Substitutions at the interface between a nanobody and a fungal CIA30 domain protein

The surface covered by the binder consists largely of β-strands, bordered by a short helical segment and several loops, and it mixes glycines and hydrophobic side chains with polar and charged groups. It belongs to an NADH:ubiquinone oxidoreductase intermediate-associated protein 30 (CIA30) domain-containing protein from Agaricomycetes. The binder is a nanobody of 120 residues.

Target sequence: MAASRIAAYLNRSNKVLRDKAAGILGMQGAEMPSRTPITLFPFNSREDLSQFVTGCDADIGGSSTVHLDLAEDPARNKPIGKLASGRFWGEMRLGVRTGLEGKVRGGYAGFRNKYRPTIWGEQTDDVSHHRYLALRLRAGGHPRTRNSYFVNIQTDGPVTSDLWQHRLYFARKDGAWEDIFIAFDDFVLTNAGEMASAQVTMSRERIRTIGVSLLGGNSGVEGPYELGIDEIRAVNEEDVTVPPEKGPAEDTKEERAAL

Starting nanobody: DVQLVESGGGLVQAGGSLRLSCAASGFTFSSYYMYWGRQAPGKGREWVSGINQDGSSTAYASSVKGRFTISRDNAKNTLYLQMNNLKPEDTALYYCAKLASDDFPFLTYWGQGTQVTVSS

In silico complex, binder last:
């Protein structure tokens, strides 16, 4: 692990240097940024999944489980034209260890990309020229779990517990793949799981992590959950193929309380 | 086991000051981001202030900025909140919290809290 982390750190550091040098030589600052989709995170190989960390309430005395692994079934992956896809799955449980009631909230599972430190600073993603986050997903598991998924974005700001969140709404009931589009401007700032009283717009130039969580504890939801994931992209209006998800001001009171 | 024990709450008149303390044990205190939260009666929890591992970076909710000061003493495993110019709307149960890791802010261990009541 330590040797692997050192190699990854050095590789990322060298890439940053090469990219800066290439940008200077190509006069990259004089060109207009591309509006075409960018792939932020694919989920189609073991290497792709190695960029992620998982967590659940069992880490602090709860009872849920979490897994992120490859699904290689050809029938599952044929509609997306890939050999493999990501699978985020487990059992959502609300119970906590005796003595932790009131100290720990049960019913949480999530994943996000690992931090990407380099000698030049932490690597982040710049989506300032793209309006929408795009996710290709499929929702399985028990139907009651489908309304408790959130997308989470962290920037490199000074408050580690700040997250910009948006609920995922699935249009399909049959567990098939679908594309979901969320305007970056519609994400809501939360801190440690609670909606922040002062809302600010996300800094889209400095995206540190993107992840998905299932908030069963907030909604009182238990049961098996399963979410298939192909890729996460940033896109603009011309690439949006279905109506974007609702903004938080249009959510019901109960939906917002589930944050 | 992680333990977070808050103290220093009480009844104070508006405009007054209090200093809250949080004694931490069961983990390497200096390795973790810490924060204060509060919960007013009938309301949800509100993040109040946070501080990084060595105390070099602090952040505050807009409602308390300029009045509250977070600090930590890593040699004593203690987190502090100095609250000045208190207002009746600051009345709440105040608790300290430890992130389980920076990875997942929802994974939080928190104490039982200390009551602060601000009379007009």
């Amino acid at each position: 692990m330590a040797a692997s982390r050192i190699a990854a750190y050095l590789n990322r550091s060298n890439k940053v240097l090469r990219d800066k040098a290439a940008g200077i030589l190509g006069m990259q600052g004089a060109e207009m940024p591309s509006r075409t989709p960018i792939t932020l995170f694919p989920f189609n190989s073991r290497e792709d999944l190695s960029q992620f960390v998982t967590g659940c309430d069992a880490d602090i005395g709860g009872s849920s489980t979490v897994h992120l692994d490859l699904a290689e079934d050809p029938a599952r992956n044929k509609p997306i034209g890939k050999l493999a896809s990501g699978r985020f799955w487990g059992e959502m449980r609300l119970g906590v260890r005796t003595g932790l009631e009131g100290k720990v909230r049960g019913g949480y599972a999530g994943f996000r990309n690992k931090y990407r430190p380099t000698i030049w600073g932490e690597q982040t993603d710049d989506v300032s020229h793209h309006r929408y986050l795009a996710l290709r997903l499929r929702a399985g598991g028990h139907p009651r779990t489908r309304n408790s998924y959130f997308v989470n974005i962290q920037t490199d700001g000074p408050v580690t517990s700040d997250l910009w969140q948006h609920r995922l709404y699935f249009a399909r009931k049959d567990g098939a793949w679908e594309d979901i589009f969320i305007a970056f401007d519609d994400f809501v700032l939360t801190n440690a799981g609670e909606m922040a009283s002062a809302q600010v717009t996300m800094s889209r130039e400095r995206i540190r992590t993107i992840g998905v969580s299932l908030l069963g504890g907030n909604s009182g939801v238990e049961g098996p959950y399963e979410l298939g994931i192909d890729e996460i992209r940033a896109v603009n209006e011309e690439d949006v193929t279905v109506p974007p998800e609702k903004g938080p001001a249009e959510d019901t009171k109960e939906e917002r309380a589930a944050l | 086991d992680v333990q977070l024990v808050e103290s220093g709450g009480g009844l104070v008149q508006a405009g007054g000051s209090l200093r809250l303390s949080c004694a931490a044990s069961g983990f390497t205190f200096s390795s973790y981001y810490m924060y204060w939260g509060r919960q007013a009666p009938g309301k949800g929890r509100e993040w109040v202030s946070g501080i990084n591992q060595d105390g070099s970076s602090t952040a505050y909710a807009s409602s308390v900025k300029g009045r509250f000061t977070i600090s930590r003493d890593n040699a004593k495993n203690t987190l502090y909140l100095q609250m000045n110019n208190l207002k009746p709307e600051d009345t709440a149960l105040y608790y300290c919290a430890k992130l389980a890791s920076d990875d997942f802010p929802f994974l939080t261990y928190w104490g039982q809290g200390t009551q602060v009541t601000v009379s007009s």

Every structure and every effect on binding described here is a computed prediction, and none has been measured. Numbering is sequential along each chain and follows no antibody scheme. Target residues are labelled as such, and all others belong to the nanobody.

In the starting model, CDR3 lies across the strands. D103 forms a salt bridge with target R112, F104 rests near target G55 and G110, F106 meets target Y108, and L107 reaches target I60 in the helical segment. Y35 of CDR1 and the framework residues R45, W47 and W110 engage the surrounding loops. Each variant is made from, and compared with, the best design so far, called the incumbent.

1. Y33L + F106G is predicted to be harmful. In the incumbent, Y33 only grazes the target loop from V159 to S161, whereas F106 lies against target Y108, Q165, G193 and L215. The variant cannot be placed reliably on the target, so its contacts are unknown. Glycine removes the ring and makes the backbone more flexible, which is a plausible cause, but its effect cannot be separated from that of Y33L.

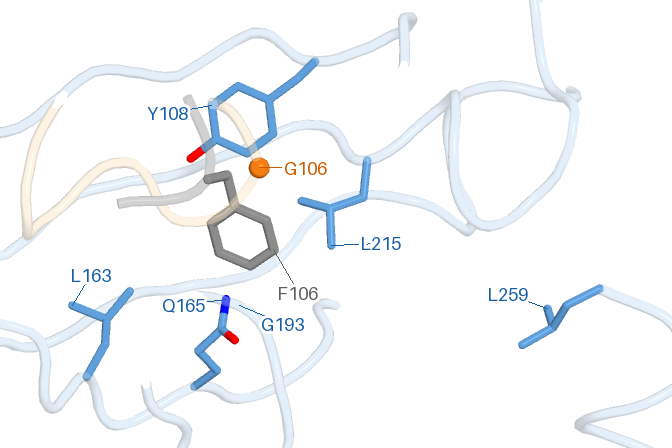
F106G near target Y108, Q165, G193 and L215, with the old side chain in gray, the new one in orange and target residues in blue. These views use one predicted model apiece and draw its polar contacts as dashes; the description keeps to bonds found in a majority of the models.

2. F104S + T108W is expected to reduce affinity sharply. F104 covers target V53, T54, G55, Y108, G110, F111 and R112, a patch where the glycines leave room for a flat ring to approach the backbone. T108 makes only glancing contact with target I60, K103 and V104. No dependable arrangement emerges for the variant. Serine may leave the patch uncovered, tryptophan may crowd its neighbours, or both may contribute.

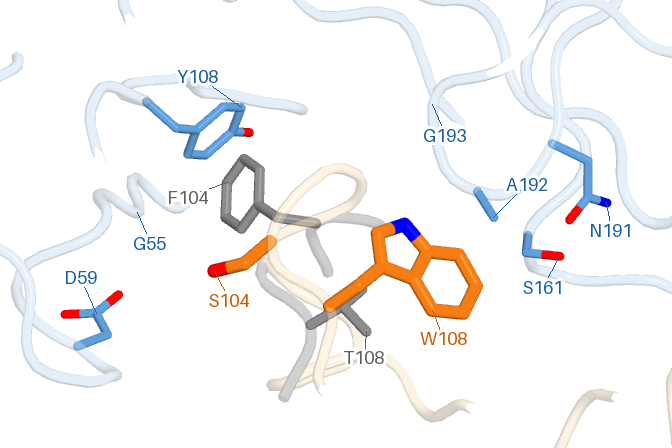
F104S + T108W, shown with target G55, D59, Y108 and A192.

3. With D103W, the modelled interaction gets weaker. The aspartate rests against target R112, pairs with its charge and also forms a backbone hydrogen bond to it. Tryptophan cannot form the salt bridge, and its large, rigid indole may be hard to accommodate. Because the variant's placement is uncertain, this result alone does not distinguish lost charge from added bulk.

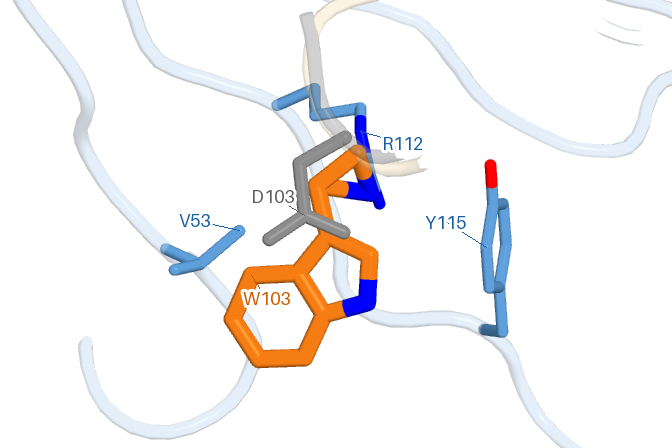
D103W beside target V53, R112 and Y115.

4. F104L is predicted to be very harmful. The phenylalanine spans the strands around target G55 and G110, and with leucine the model no longer settles on a trustworthy complex. As a single substitution, this shows that position 104 matters in its own right. Hydrophobicity alone seems insufficient, perhaps because a branched side chain cannot reproduce the broad face of a ring.

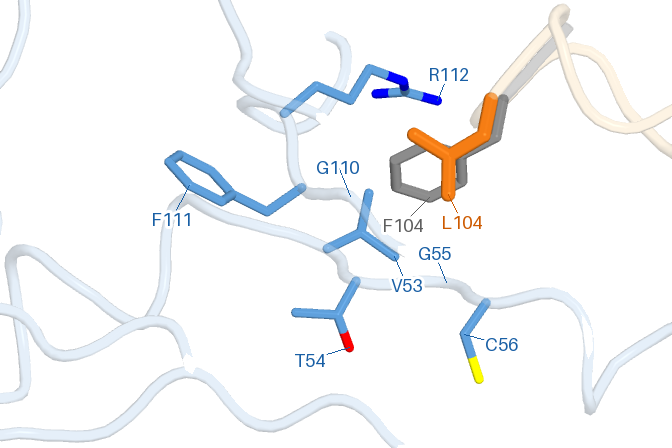
F104L with the target strand residues V53 to C56 and G110 to R112.

5. F104I + P105I is expected to reduce affinity. The pair removes both the ring over the target strands and the proline that touches target S161 and presumably restrains the shape of CDR3. The variant's geometry is too uncertain to interpret, and neither substitution can be assigned the loss. The starting design remains the incumbent.

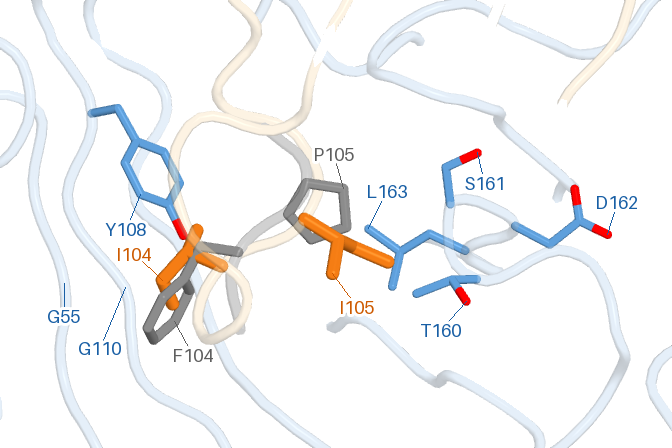
F104I + P105I among target G55, Y108, G110 and S161.

6. Y35F + F106E is predicted to be helpful. F35 keeps the contact that tyrosine makes with target A192. E106 still lies against target Y108, but exchanges the ring's contacts with target G193 and L215 for hydrogen bonds to target Y108 and Q165. A carboxylate suits the hydroxyl and amide groups available here, which may explain the gain, although a contribution from Y35F is not excluded. Both substitutions are carried forward.

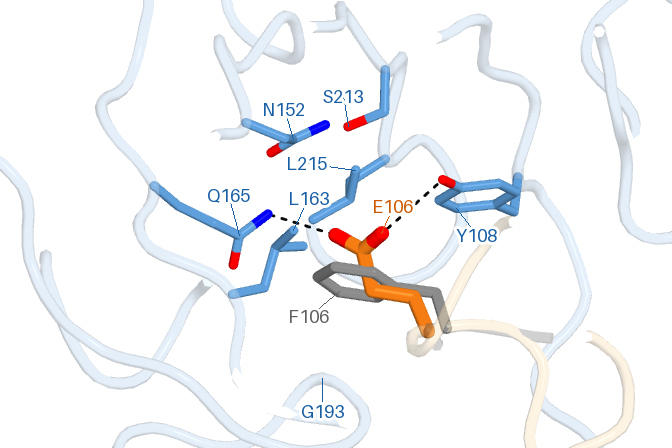
F106E surrounded by target Y108, Q165, G193 and L215.

7. The modelled interaction weakens with L107I. Leucine sits against target C56, D57, I60 and Y108, and isoleucine retains these partners except target D57. Elsewhere, Y109 shifts from target I60 to target L100, P105 reaches target L163, and E106 gains a hydrogen bond to target S213. These additions evidently do not compensate. Branching closer to the backbone may fit less well beside the helical segment.

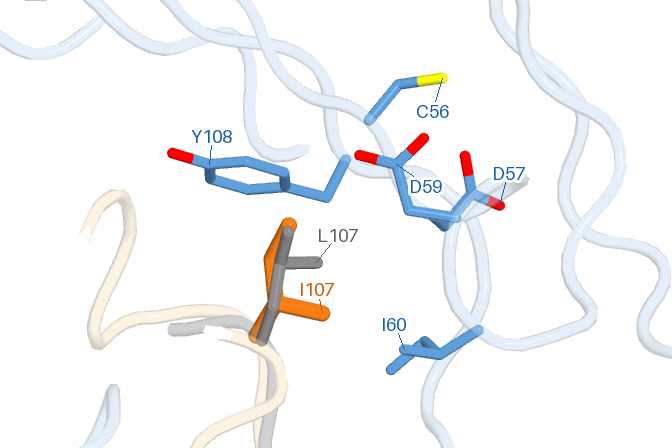
L107I next to target C56, D57, I60 and Y108.

8. A large reduction in affinity is expected from F104T. Of the whole patch covered by phenylalanine, threonine reaches only target Y108. New hydrogen bonds, from Y33 to target S161 and from E106 to target N152, fail to make up the difference. The small polar side chain gives up the contacts around target G55 and G110, supporting the inference that this surface needs broad coverage.

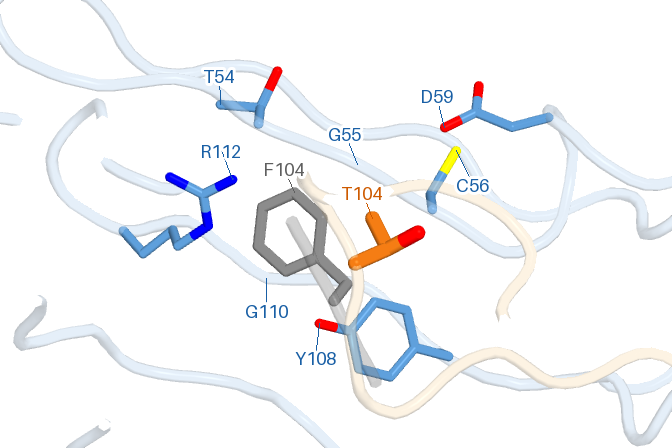
F104T with target T54, G55, Y108, G110 and R112.

9. F104H + T108Y makes the modelled interaction much weaker. It replaces the phenyl ring on the target strands and enlarges a threonine that only brushes target I60, K103, V104 and A192. The resulting complex is not predicted with confidence. Histidine is flat but smaller and more polar than phenylalanine, so it may be a poor substitute, though the tyrosine could also be responsible.

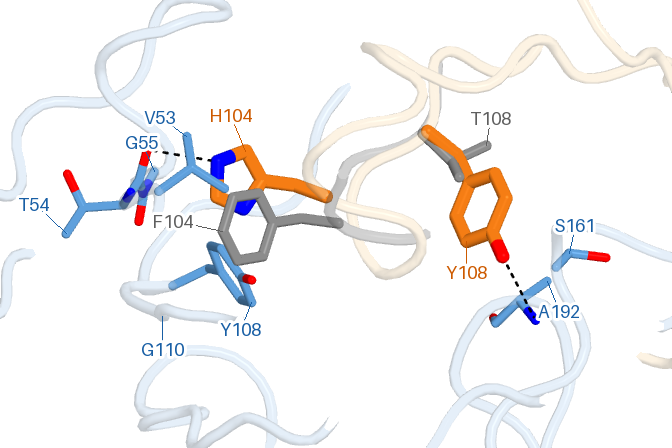
F104H + T108Y, drawn with target V53, G55, Y108, G110 and A192.

10. D103R + Y109F is predicted to be harmless, with no clear gain. Arginine loses the salt bridge to target R112 but keeps the backbone hydrogen bond, and it lies along target V53 and R112. F109 stays on target V104 while trading target I60 for target L100 and K103. Hydrogen bonds also appear from W47 to target N191 and from E106 to target S213. Tolerance of a reversed charge suggests that the salt bridge is dispensable, unless the other changes mask its loss. The incumbent is retained.

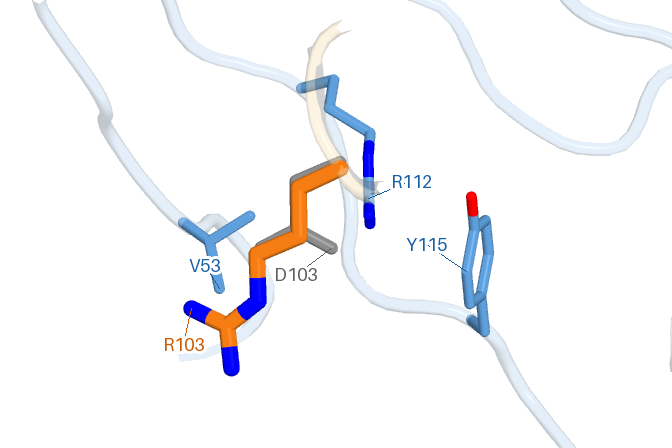
D103R alongside target V53, R112 and Y115.

11. D103L is expected to enhance affinity. Leucine preserves the backbone hydrogen bond to target R112, while its side chain gives up the salt bridge and settles against target Y115. Its neighbours also gain contacts: L99 with target S161, P105 with target L163, and D102 through a backbone hydrogen bond to target Q154. Taken with the tryptophan and arginine variants, this suggests that fit matters more than charge at position 103, with a moderately sized nonpolar group suiting the nearby aromatic ring. D103L joins the incumbent.

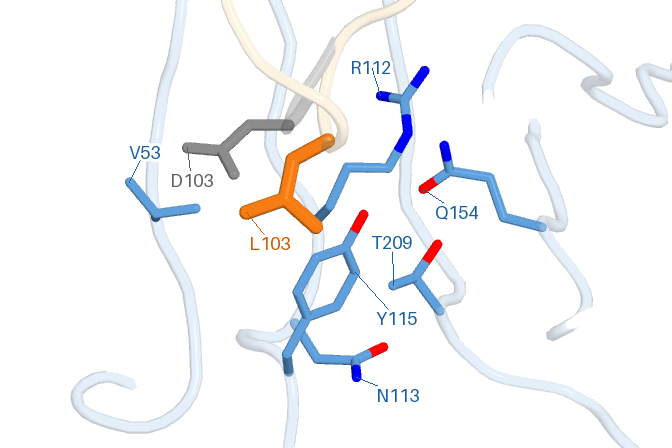
D103L near target V53, R112, Y115 and Q154.

12. L99I + D102P is predicted to be harmful. I99 loses the leucine's contact with target S161 and only skims target T160. P102 maintains the backbone hydrogen bond to target Q154 and the contact with target T160, but no longer touches target Y115. Either loss could matter, as could the constraint that proline places on the loop.

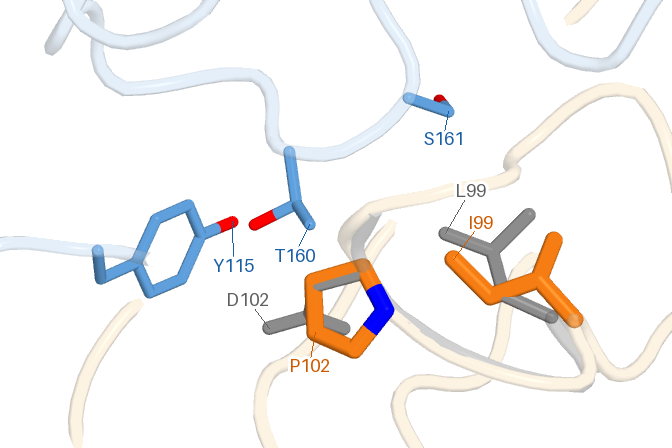
L99I + D102P with target Y115, T160 and S161.

13. Y33F is expected to reduce affinity. Both rings rest on target T160, and the variant even adds a hydrogen bond from W47 to target N191 and a contact between W110 and target K103. The prediction thus favors keeping the tyrosine hydroxyl, but the contacts do not explain why.

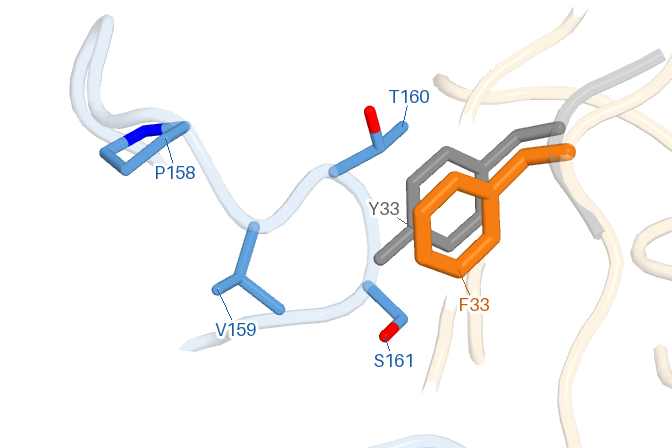
Y33F beside the target loop from P158 to S161.

14. With F35L + D102E, the modelled interaction gets stronger. The phenylalanine's contact with target A192 gives way to a light touch of leucine on target S161, N191 and A192. E102 keeps the backbone hydrogen bond to target Q154 and the contact with target T160, but leaves target Y115, while E106 gains a contact with target G193. These modest changes offer no clear reason for the improvement, and neither substitution can be credited alone. Both are carried forward.

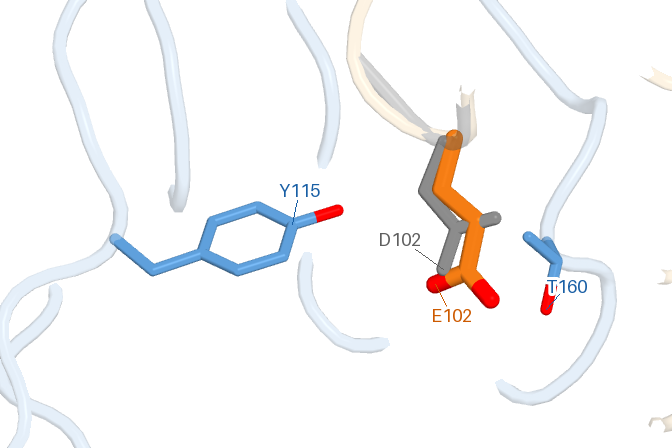
D102E shown with target Y115 and T160.

15. E106I is predicted to be harmful. In the incumbent, the glutamate forms hydrogen bonds to target Y108 and Q165, touches target L163 and G193, and now also makes a salt bridge with target R112. Isoleucine offers only nonpolar contact with target Y108, G193 and L215. A salt bridge from D1 to target R97 and a contact between L103 and target R112 do not offset the change. This single substitution supports the inference that polar interactions are valuable at position 106, and the glutamate is retained.

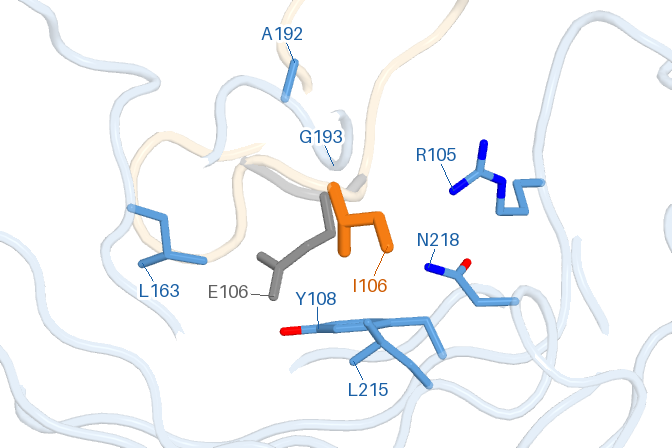
E106I among target Y108, L163, G193 and L215.

The best design overall is variant 14, which differs from the starting nanobody by Y35L + D102E + D103L + F106E. Its interface is modelled with confidence, and its predicted interaction is far stronger than that of the start.

Final nanobody: DVQLVESGGGLVQAGGSLRLSCAASGFTFSSYYMLWGRQAPGKGREWVSGINQDGSSTAYASSVKGRFTISRDNAKNTLYLQMNNLKPEDTALYYCAKLASELFPELTYWGQGTQVTVSS

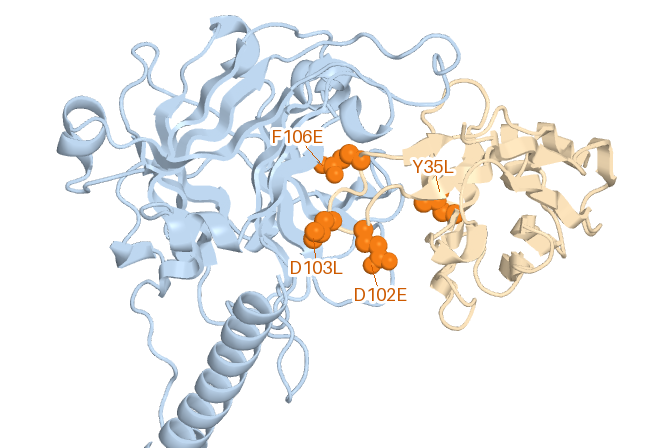
The whole final complex, with the target in pale blue, the binder in pale orange and the side chains that differ from the start as orange spheres.

Against this target, the predictions favor an interface carried by CDR3. The clearest preference is for phenylalanine at 104, covering the strands around target G55 and G110. Beside it they favor leucine at 103 against target Y115, glutamate at 106 within reach of target Y108, Q165 and R112, and leucine at 107 against the helical segment. At the edge, tyrosine is preferred to phenylalanine at 33, while L35 and E102 are supported only as a pair. The framework residues R45, E46, W47 and W110 also contact the target loops, but their importance is untested.

The predictions argue above all against smaller, aliphatic or polar replacements at 104, and also against tryptophan at 103 and isoleucine at 106 or 107. Large aromatic residues at 108 remain unresolved, since they appear only alongside the loss of F104. The favored binder lays a flat hydrophobic ring on the glycine-containing strands, supports it with nearby leucines, and places a carboxylate where the target offers both hydrogen-bond donors and a positive charge.